# Reading an antibody interface with an anti-sigma factor antagonist

The target is an anti-sigma factor antagonist from Chromatiaceae: MILEHHQQQGVDIVHLPARLVMANSAQAREELKQIIVSGNGKVVVDLSATNFMDSSGLAVIVVALEVAHNMQGDLYLTRMSNTIRALFELTRLHTVFQIFDDPASAIEAYQ

The starting Fv, with its heavy chain (HC) and light chain (LC) each numbered sequentially: VH: QVQLVQSGAEVKKPGASVKVSCKAFGYTFTDFYIHWVRQAPGQGLEWVGWIDPEEGATNYAQKFQGRVTMTRDTSISTAYMELSRLRSDDTAVYYCARLVNLGPDSGIWGQGTMVTVSS VL: DIQMTQSPSSVSASVGDRVTIACRASESIYIFLNWYQQRPGKAPQLLIYAATLLASGVPSRFSGSGSGTDFTLTINSLQPEDFATYYCQQHFLETLTFGGGTKLEIK

Predicted complex (target, then binder):
């Protein structure tokens, strides 16, 4: 597995790897989908370890949001670097996700 | 200036191999995939594959599996595409490109390398 | 591999006309579609990224629409420099796929 996953206060917390790119995006996409469907649709994606992402990596997160929405849940983002945040802003995907500075705030928002 | 500079035109006989080089300038070579795209005369664009210069991972279009090998030398910021068992229908211009894919900038394309396969 | 089908394969049009070009993906690619313009003898140039967003320096007469499987490039009020070949290109999965191209010719 390339994703690190744990639960806290009924929320699935998923940590992305340092690089999320074409070479590993298919595995990440399937792992994240399985985490979401096995849970309750309350998901937080933590990008604190992520320092590089290409378009395939961004697609992983977009697909995961749709999966969570199909379960009447959501997917929040937290701890993005300025570089990763810029990628979301350039595509206007930052308007589609709720973004939090820290995981505690994201978890609280589900309560 | 960010650019990709390719090796010169090649003329090959059927059954031979060709190796095209693509040298990157003006950016951190290992941060972006290099894609190879070809275009036969009067035809459309055809993706051949990509290489991740950081780790050397590759992925090839199904049509080229078993005939194409993509490599790189990070010490000279250069990617390579080798195509073997050439046929006349491999005659094309071969481009290397840094396709950012998500952003307002037009990707960075090499100037193209004409490969002519004729008996 | 994801297949990208463009239609039509060619269009004859006059300066000032409005032209639309369609691109269909064999499975959902969400917004991960680009449009390229290629003039004869030149490398392709990006027109539209993320299905709908204009690339730098691209005139506003170009627009993209669609998501999922069905996408459209629209050129309003054609200019002489717009007569070229247009390609859609998906980048959703680990492979990239170009559409077959649409050649836009002067009538």
């Amino acid at each position: 597995m390339i994703l690190e996953h744990h639960q806290q206060q009924g929320v699935d917390i998923v940590h992305l790897p340092a690089r999320l790119v074409m070479a590993n995006s298919a595995q990440a996409r399937e792992e994240l989908k399985q985490i979401i469907v096995s849970g309750n649709g309350k998901v937080v994606v933590d990008l604190s370890a992520t320092n590089f992402m290409d378009s395939s990596g961004l697609a992983v997160i977009v697909v995961a949001l749709e999966v969570a929405h199909n379960m009447q849940g959501d997917l929040y983002l937290t701890r993005m670097s300025n570089t990763i945040r810029a990628l979301f802003e350039l595509t206007r995907l930052h308007t589609v996700f709720q973004i939090f500075d820290d995981p505690a705030s994201a978890i609280e928002a589900y309560q | 200036q960010v650019q990709l500079v390719q090796s010169g035109a090649e003329v090959k006989k059927p059954g031979a191999s060709v190796k095209v080089s693509c040298k990157a300038f003006g950016y951190t070579f290992t941060d972006f995939y290099i894609h190879w795209v070809r275009q036969a005369p009067g035809q459309g664009l055809e993706w051949v594959g990509w290489i991740d210069p950081e780790e050397g991972a590759t992925n090839y279009a199904q049509k080229f599996q078993g005939r194409v090998t993509m490599t790189r030398d990070t010490s000279i910021s250069t990617a390579y595409m080798e195509l073997s068992r050439l046929r006349s229908d491999d005659t094309a211009v071969y481009y290397c490109a840094r396709l950012v894919n998500l952003g307002p900038d037009s990707g960075i394309w090499g100037q193209g390398t004409m490969v002519t396969v004729s008996s | 591999d994801i297949q990208m089908t463009q239609s039509p394969s060619s269009v004859s049009a006059s300066v000032g006309d409005r032209v639309t070009i369609a691109c269909r993906a064999s499975e959902s690619i969400y917004i991960f579609l680009n449009w390229y313009q290629q003039r004869p003898g030149k490398a392709p140039q990006l027109l539209i990224y993320a299905a709908t967003l204009l690339a730098s320096g691209v005139p506003s007469r170009f627009s993209g629409s669609g998501s999922g499987t069905d996408f459209t490039l629209t050129i309003n009020s054609l200019q002489p420099e717009d007569f070229a070949t247009y390609y859609c290109q998906q980048h959703f999965l680990e492979t990239l796929t170009f559409g077959g191209g649409t050649k836009l010719e002067i009538k």

All structures and binding outcomes here are predictions from a model, and none has been measured in an experiment.

## HC CDR3 and the ring at LC 32

When introduced into this binder, HC L102→Q/P104→S is predicted to impair binding. In the starting CDR3 loop, HC L102 rests against target S55, L58 and T91, and HC P104 against target L90. The glutamine shifts to target F52, M53 and L87, hydrogen bonding to the M53 backbone, while the serine finds no lasting partner. Polar groups probably suit this leucine-rich patch less well, though either substitution could be responsible. The starting design remains the incumbent, the best so far, on which the next trial is built.

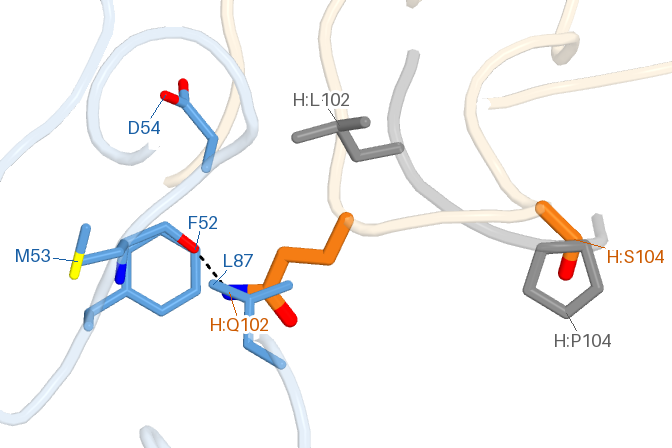
HC L102→Q/P104→S near target F52, M53, D54 and L87, with the old binder laid onto the new pose, old side chains in gray, new ones in orange and target residues in blue. These views use one predicted model apiece and draw its polar contacts as dashes; the text counts only contacts that most of the models share.

For HC H35→W/LC F32→V, the model expects binding to fall sharply. HC H35 touches target M22, and LC F32, in CDR1, covers L58, A59 and V62 on a target helix. The variant cannot be placed reliably, so its contacts are unknown. Tryptophan may crowd the methionine, or valine may be too short to cover the helix.

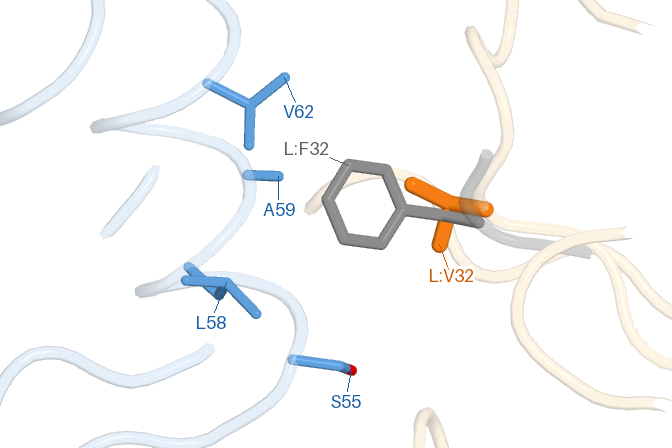
LC F32→V laid onto the earlier pose, beside target S55, L58, A59 and V62.

Given HC D52→W/LC F32→Y, the model would expect greatly diminished binding. HC D52, in CDR2, only grazes target R19, and again no dependable complex emerges. Tyrosine keeps the ring at LC 32 but may bury a hydroxyl against nonpolar side chains. The bulky tryptophan is an equally plausible cause.

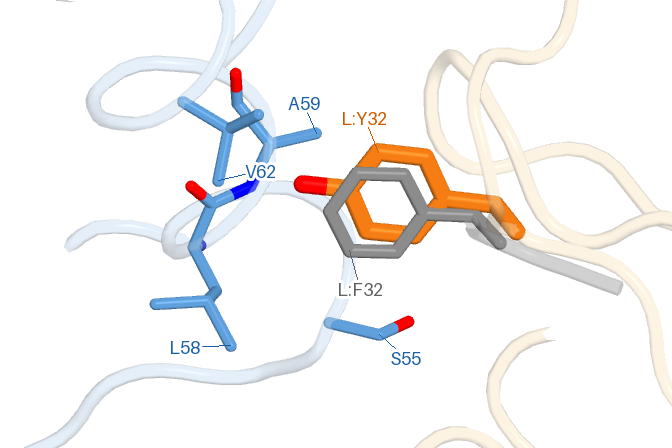
LC F32→Y superimposed on the earlier pose, with target S55, L58, A59 and V62.

## HC CDR1 and LC CDR1

HC Y33→F is predicted to improve binding when introduced alone. Both rings lie against V21 and M22 in a target loop, but phenylalanine gives up the hydrogen bond to the target A23 backbone. Elsewhere, HC L102 trades target T91 for D54, and LC F32 gains target S55. A hydrogen bond must repay the cost of stripping water from its partners, and this one may not. The variant becomes the incumbent.

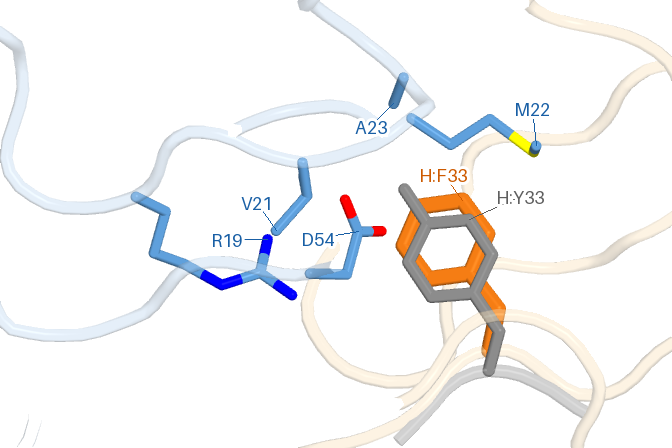
HC Y33→F among target R19, V21, M22, A23 and D54.

For LC F32→R/E94→H, the model expects a steep fall in binding. In the incumbent, LC F32 spans target S55, L58, A59 and V62, while LC E94, in CDR3, meets target A26. The variant has no trustworthy placement. Burying arginine's charge on a largely nonpolar surface is a likely cost, although the histidine may contribute.

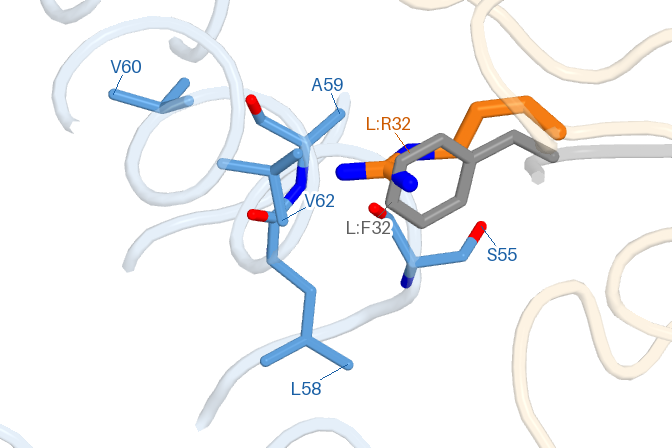
LC F32→R laid onto the earlier pose, near target S55, L58, A59, V60 and V62.

Given HC F33→Y/LC I31→F, the model would expect diminished binding. The tyrosine regains its bond to the target A23 backbone but leaves V21, and HC D52 loses a salt bridge to target R19. LC F31 keeps the isoleucine's contact with target L93 and adds V62. Since tyrosine already ranks below phenylalanine at HC 33, the larger LC side chain apparently fails to make up the difference.

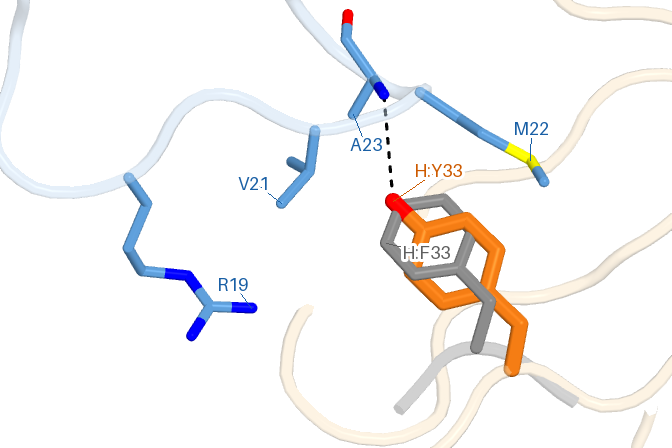
HC F33→Y beside target R19, V21, M22 and A23.

When introduced into the incumbent, HC F33→E/LC Y30→F has little predicted effect on binding. The glutamate hydrogen bonds to the backbone of target M22 and A23 but sits near the like charge of target D54. Target R19 switches its salt bridge from HC D52 to HC D31. At LC 30, the ring stays on target V62 and E66 while losing V63 and the hydrogen bond to E66. Gains and losses may cancel, and the incumbent stays.

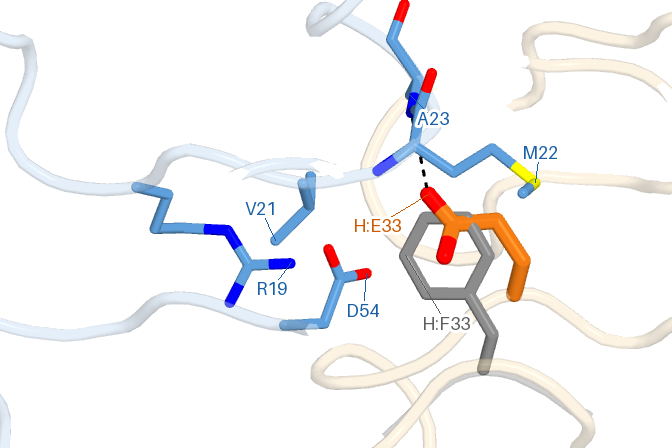
HC F33→E with target R19, V21, M22, A23 and D54.

## LC CDR2 and CDR3 along the helices

For LC F32→T/A50→R, the model expects binding to drop heavily. LC A50, in CDR2, only brushes target T91, and there may be little room for arginine there. Threonine, small and polar, seems a poor replacement for the ring over target L58, A59 and V62. Without a reliable structure, both explanations remain inferences.

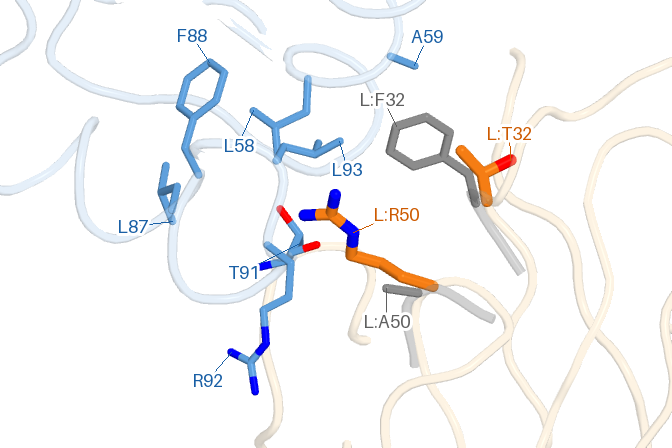
LC F32→T/A50→R laid onto the earlier pose, near target L58, A59, L87, T91 and R92.

Given LC F32→V/H91→Y, the model would expect much weaker binding. LC H91, in CDR3, hydrogen bonds to target S55, and a longer tyrosine might not fit that geometry. The model again settles on no clear arrangement. Valine at LC 32 has now fared badly with different partners, which casts suspicion on the loss of the ring.

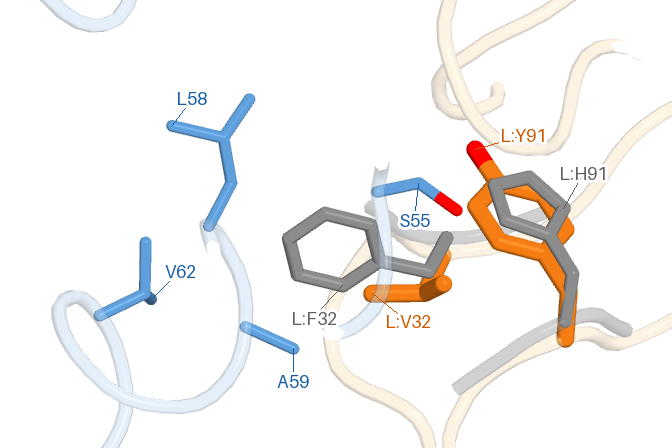
LC F32→V/H91→Y superimposed on the earlier pose, with target S55, L58, A59 and V62.

Introducing LC L53→H/F92→L is predicted to leave binding about the same. Histidine keeps the leucine's contacts with target T91 and R92. LC F92 lies on target A59 and V63, whereas its replacement hardly reaches A59. A salt bridge gained between LC E94 and target R29 may help offset that loss. Neither substitution is carried forward.

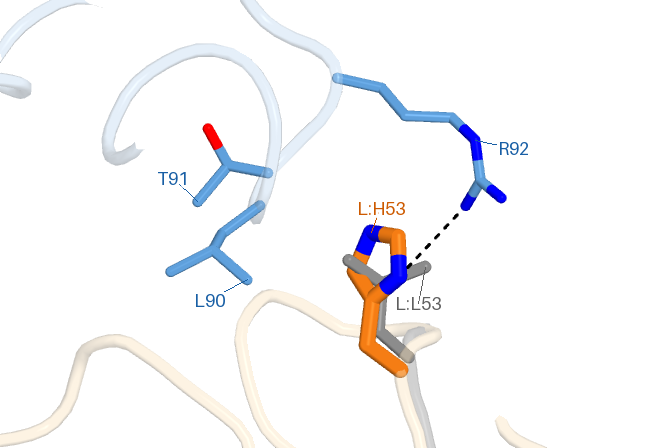
LC L53→H next to target L90, T91 and R92.

## The HC loops around target R19 and M22

For HC T30→Y/V100→I, the model expects binding to hold. Neither original residue has a steady contact. The tyrosine skims target R19, and the isoleucine, in CDR3, settles against target M22 and D54. Added contact does not always bring a predicted gain, and the incumbent is retained.

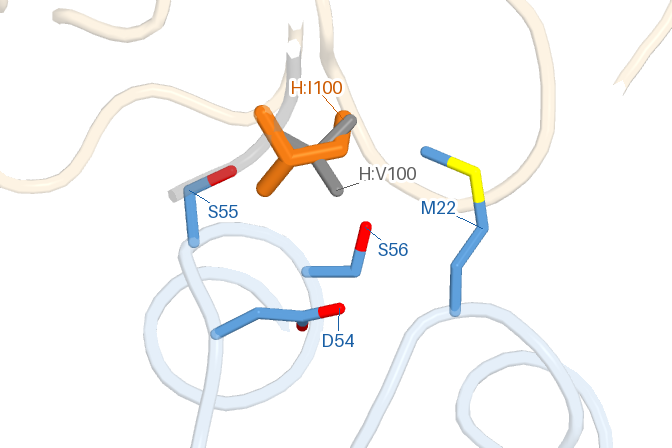
HC V100→I beside target M22, D54, S55 and S56.

Given HC F33→Y/LC F32→S, the model would expect severely diminished binding. It cannot place this variant with confidence. Restoring HC Y33 leaves LC F32→S as the only difference from the starting design, which has a defined interface, so the loss of that interface traces to the serine. It is presumably too small and polar to cover target L58, A59 and V62.

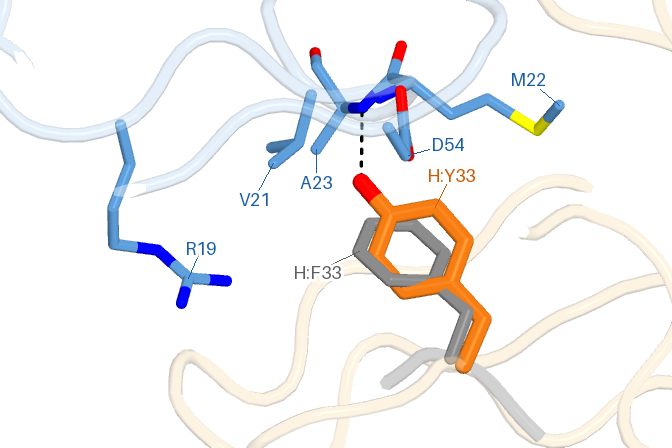
HC F33→Y near target R19, V21, M22, A23 and D54.

When introduced into this binder, HC E54→D/E55→D is predicted to weaken binding. Both CDR2 glutamates lightly touch target R19. After shortening, HC D54 forms a salt bridge with it, HC D55 loses touch, and LC E94 leaves target A26. The contacts do not clearly explain the decline, though exposed salt bridges often contribute little.

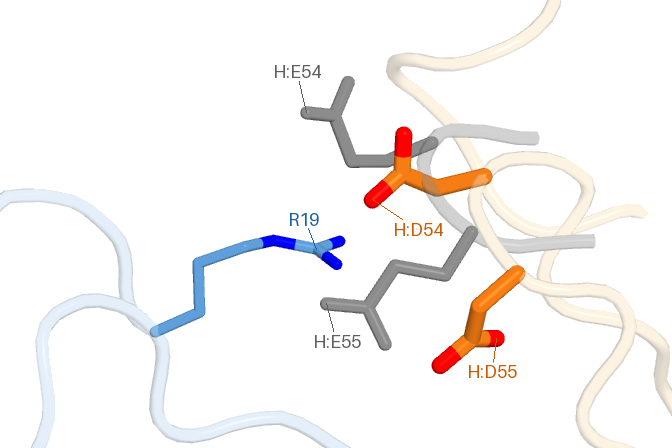
HC E54→D/E55→D with target R19.

## LC aromatics over target V62 and V63

For LC Y30→I/E94→D, the model expects binding to fall a long way. LC Y30 stretches across target V62, V63 and E66 and hydrogen bonds to E66, but isoleucine reaches only V62. The aspartate just grazes target M22, S25 and A26, and LC F32 also slips off target V62. Phenylalanine at LC 30 is tolerated in an earlier pair, so the ring may matter more than the hydroxyl, though neither trial isolates it.

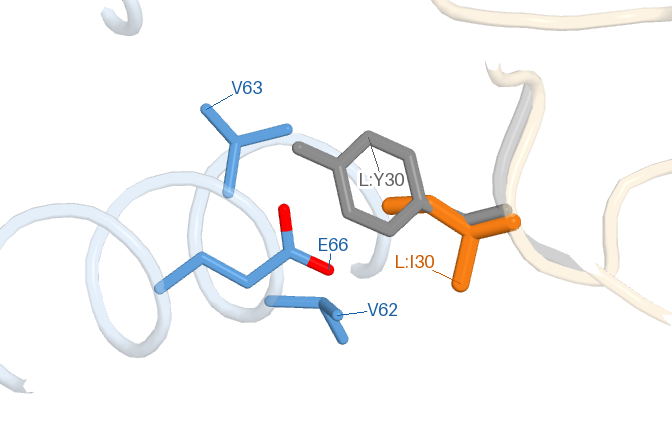
LC Y30→I against target V62, V63 and E66.

Given HC D31→M/LC F92→T, the model would expect greatly reduced binding. Methionine firms up a marginal contact with target F52, while threonine gives up target V63 and scarcely meets A59. Leucine at LC 92 loses the same packing in a pair that holds steady, so lost contact alone is not the explanation. Threonine's polarity or branching may matter, as may the removal of the charge at HC 31.

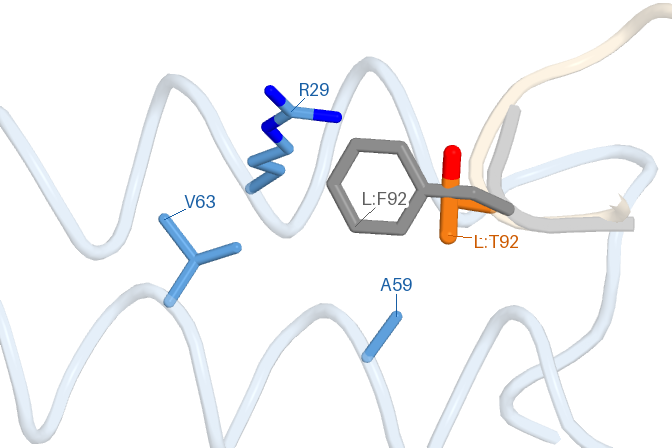
LC F92→T near target R29, A59 and V63.

## The CDR3 loops around target D54 and S55

When introduced into the incumbent, HC V100→Y/LC L93→T is predicted to improve binding. Tyrosine reaches target D54, where valine has no steady contact, and LC H91 now packs against target S55. LC 93 remains peripheral, with threonine only brushing target R29. Closer packing around target D54 and S55 is a plausible reason, but the credit belongs to the pair. Both substitutions enter the incumbent.

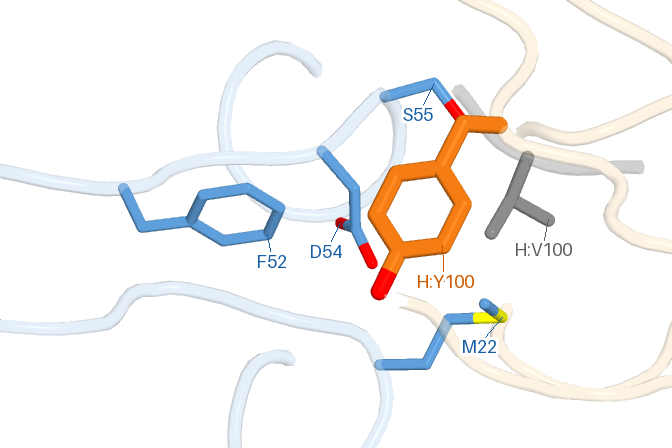
HC V100→Y among target M22, F52, D54 and S55.

For HC L102→I/LC H91→D, the model expects binding to rise substantially. Isoleucine keeps target D54, S55 and L58 and exchanges T91 for the more hydrophobic L87. Aspartate preserves histidine's packing and hydrogen bonding with target S55. The branched side chain may fit more snugly, or the carboxylate may accept a stronger hydrogen bond, but such similar contacts do not account for the size of the gain. This variant becomes the incumbent.

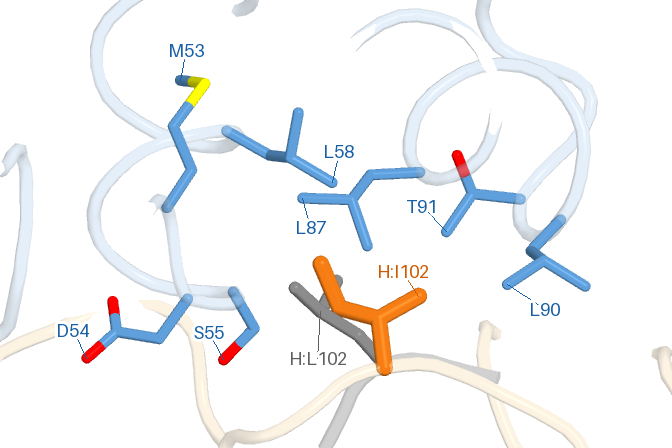
HC L102→I with target D54, S55, L58, L87 and T91.

Given HC L99→F/Y100→I, the model would expect essentially unaltered binding. HC L99 grazes target M22, while HC Y100 now lies against target M22, D54 and S56 and shares a backbone hydrogen bond with S55. Neither replacement keeps a steady contact. The contacts do not explain this tolerance, which suggests that the tyrosine is dispensable here. The incumbent stands.

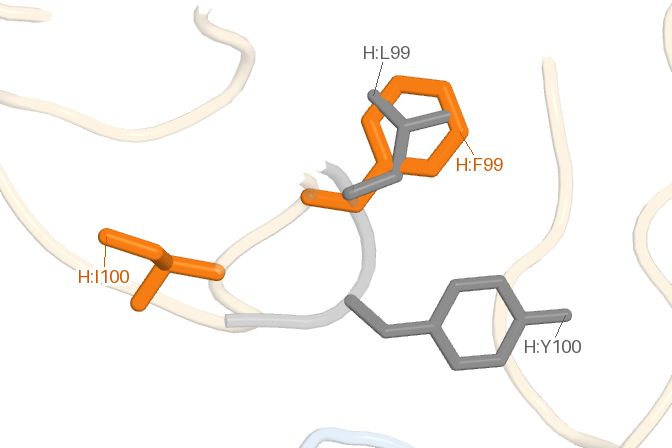
HC L99→F/Y100→I, with the old binder laid onto the new pose and no target residue near enough to draw.

## The interface as a whole

The best design carries HC Y33→F/V100→Y/L102→I and LC H91→D/L93→T. Its interface is modelled with confidence, and it is predicted to bind far better than the start.

Its sequence: VH: QVQLVQSGAEVKKPGASVKVSCKAFGYTFTDFFIHWVRQAPGQGLEWVGWIDPEEGATNYAQKFQGRVTMTRDTSISTAYMELSRLRSDDTAVYYCARLYNIGPDSGIWGQGTMVTVSS VL: DIQMTQSPSSVSASVGDRVTIACRASESIYIFLNWYQQRPGKAPQLLIYAATLLASGVPSRFSGSGSGTDFTLTINSLQPEDFATYYCQQDFTETLTFGGGTKLEIK

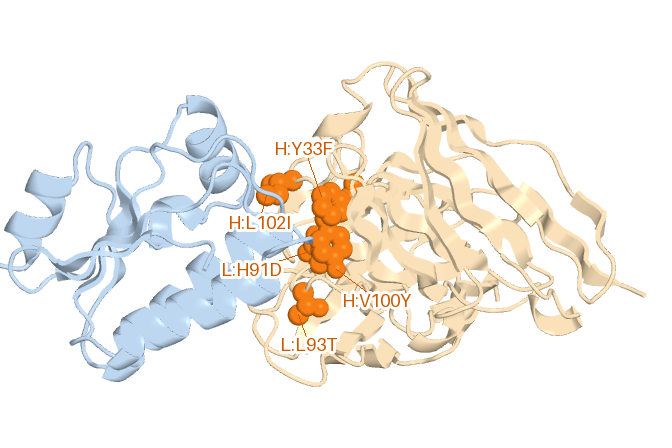
The final complex, with the target in pale blue, the binder in pale orange and side chains that differ from the start as orange spheres.

The predictions favor aromatic cover along the target helix from S55 to E66. Phenylalanine at LC 32 has the strongest support, since every variant replacing it fares far worse. Beside it, the results suggest a ring at LC 30 and a sizeable nonpolar residue at LC 92.

On the target loop from V21 to A23, the predictions prefer phenylalanine to tyrosine at HC 33, with HC H35 and W50 also meeting target M22. Around target S55, L58 and L87, they favor isoleucine at HC 102 together with a hydrogen-bonding aspartate at LC 91. HC Y100 and LC T93 help as a pair, although HC 100 appears flexible in what it accepts.

The predictions argue against small or charged residues at LC 32. More tentatively, because the evidence comes from paired substitutions, they disfavor polar residues at HC 102, HC 104 and LC 92, shorter acids at HC 54 and 55, and large rings at HC 35, HC 52 and LC 91. Overall, they appear to reward well-fitted nonpolar packing more than an extra hydrogen bond or salt bridge.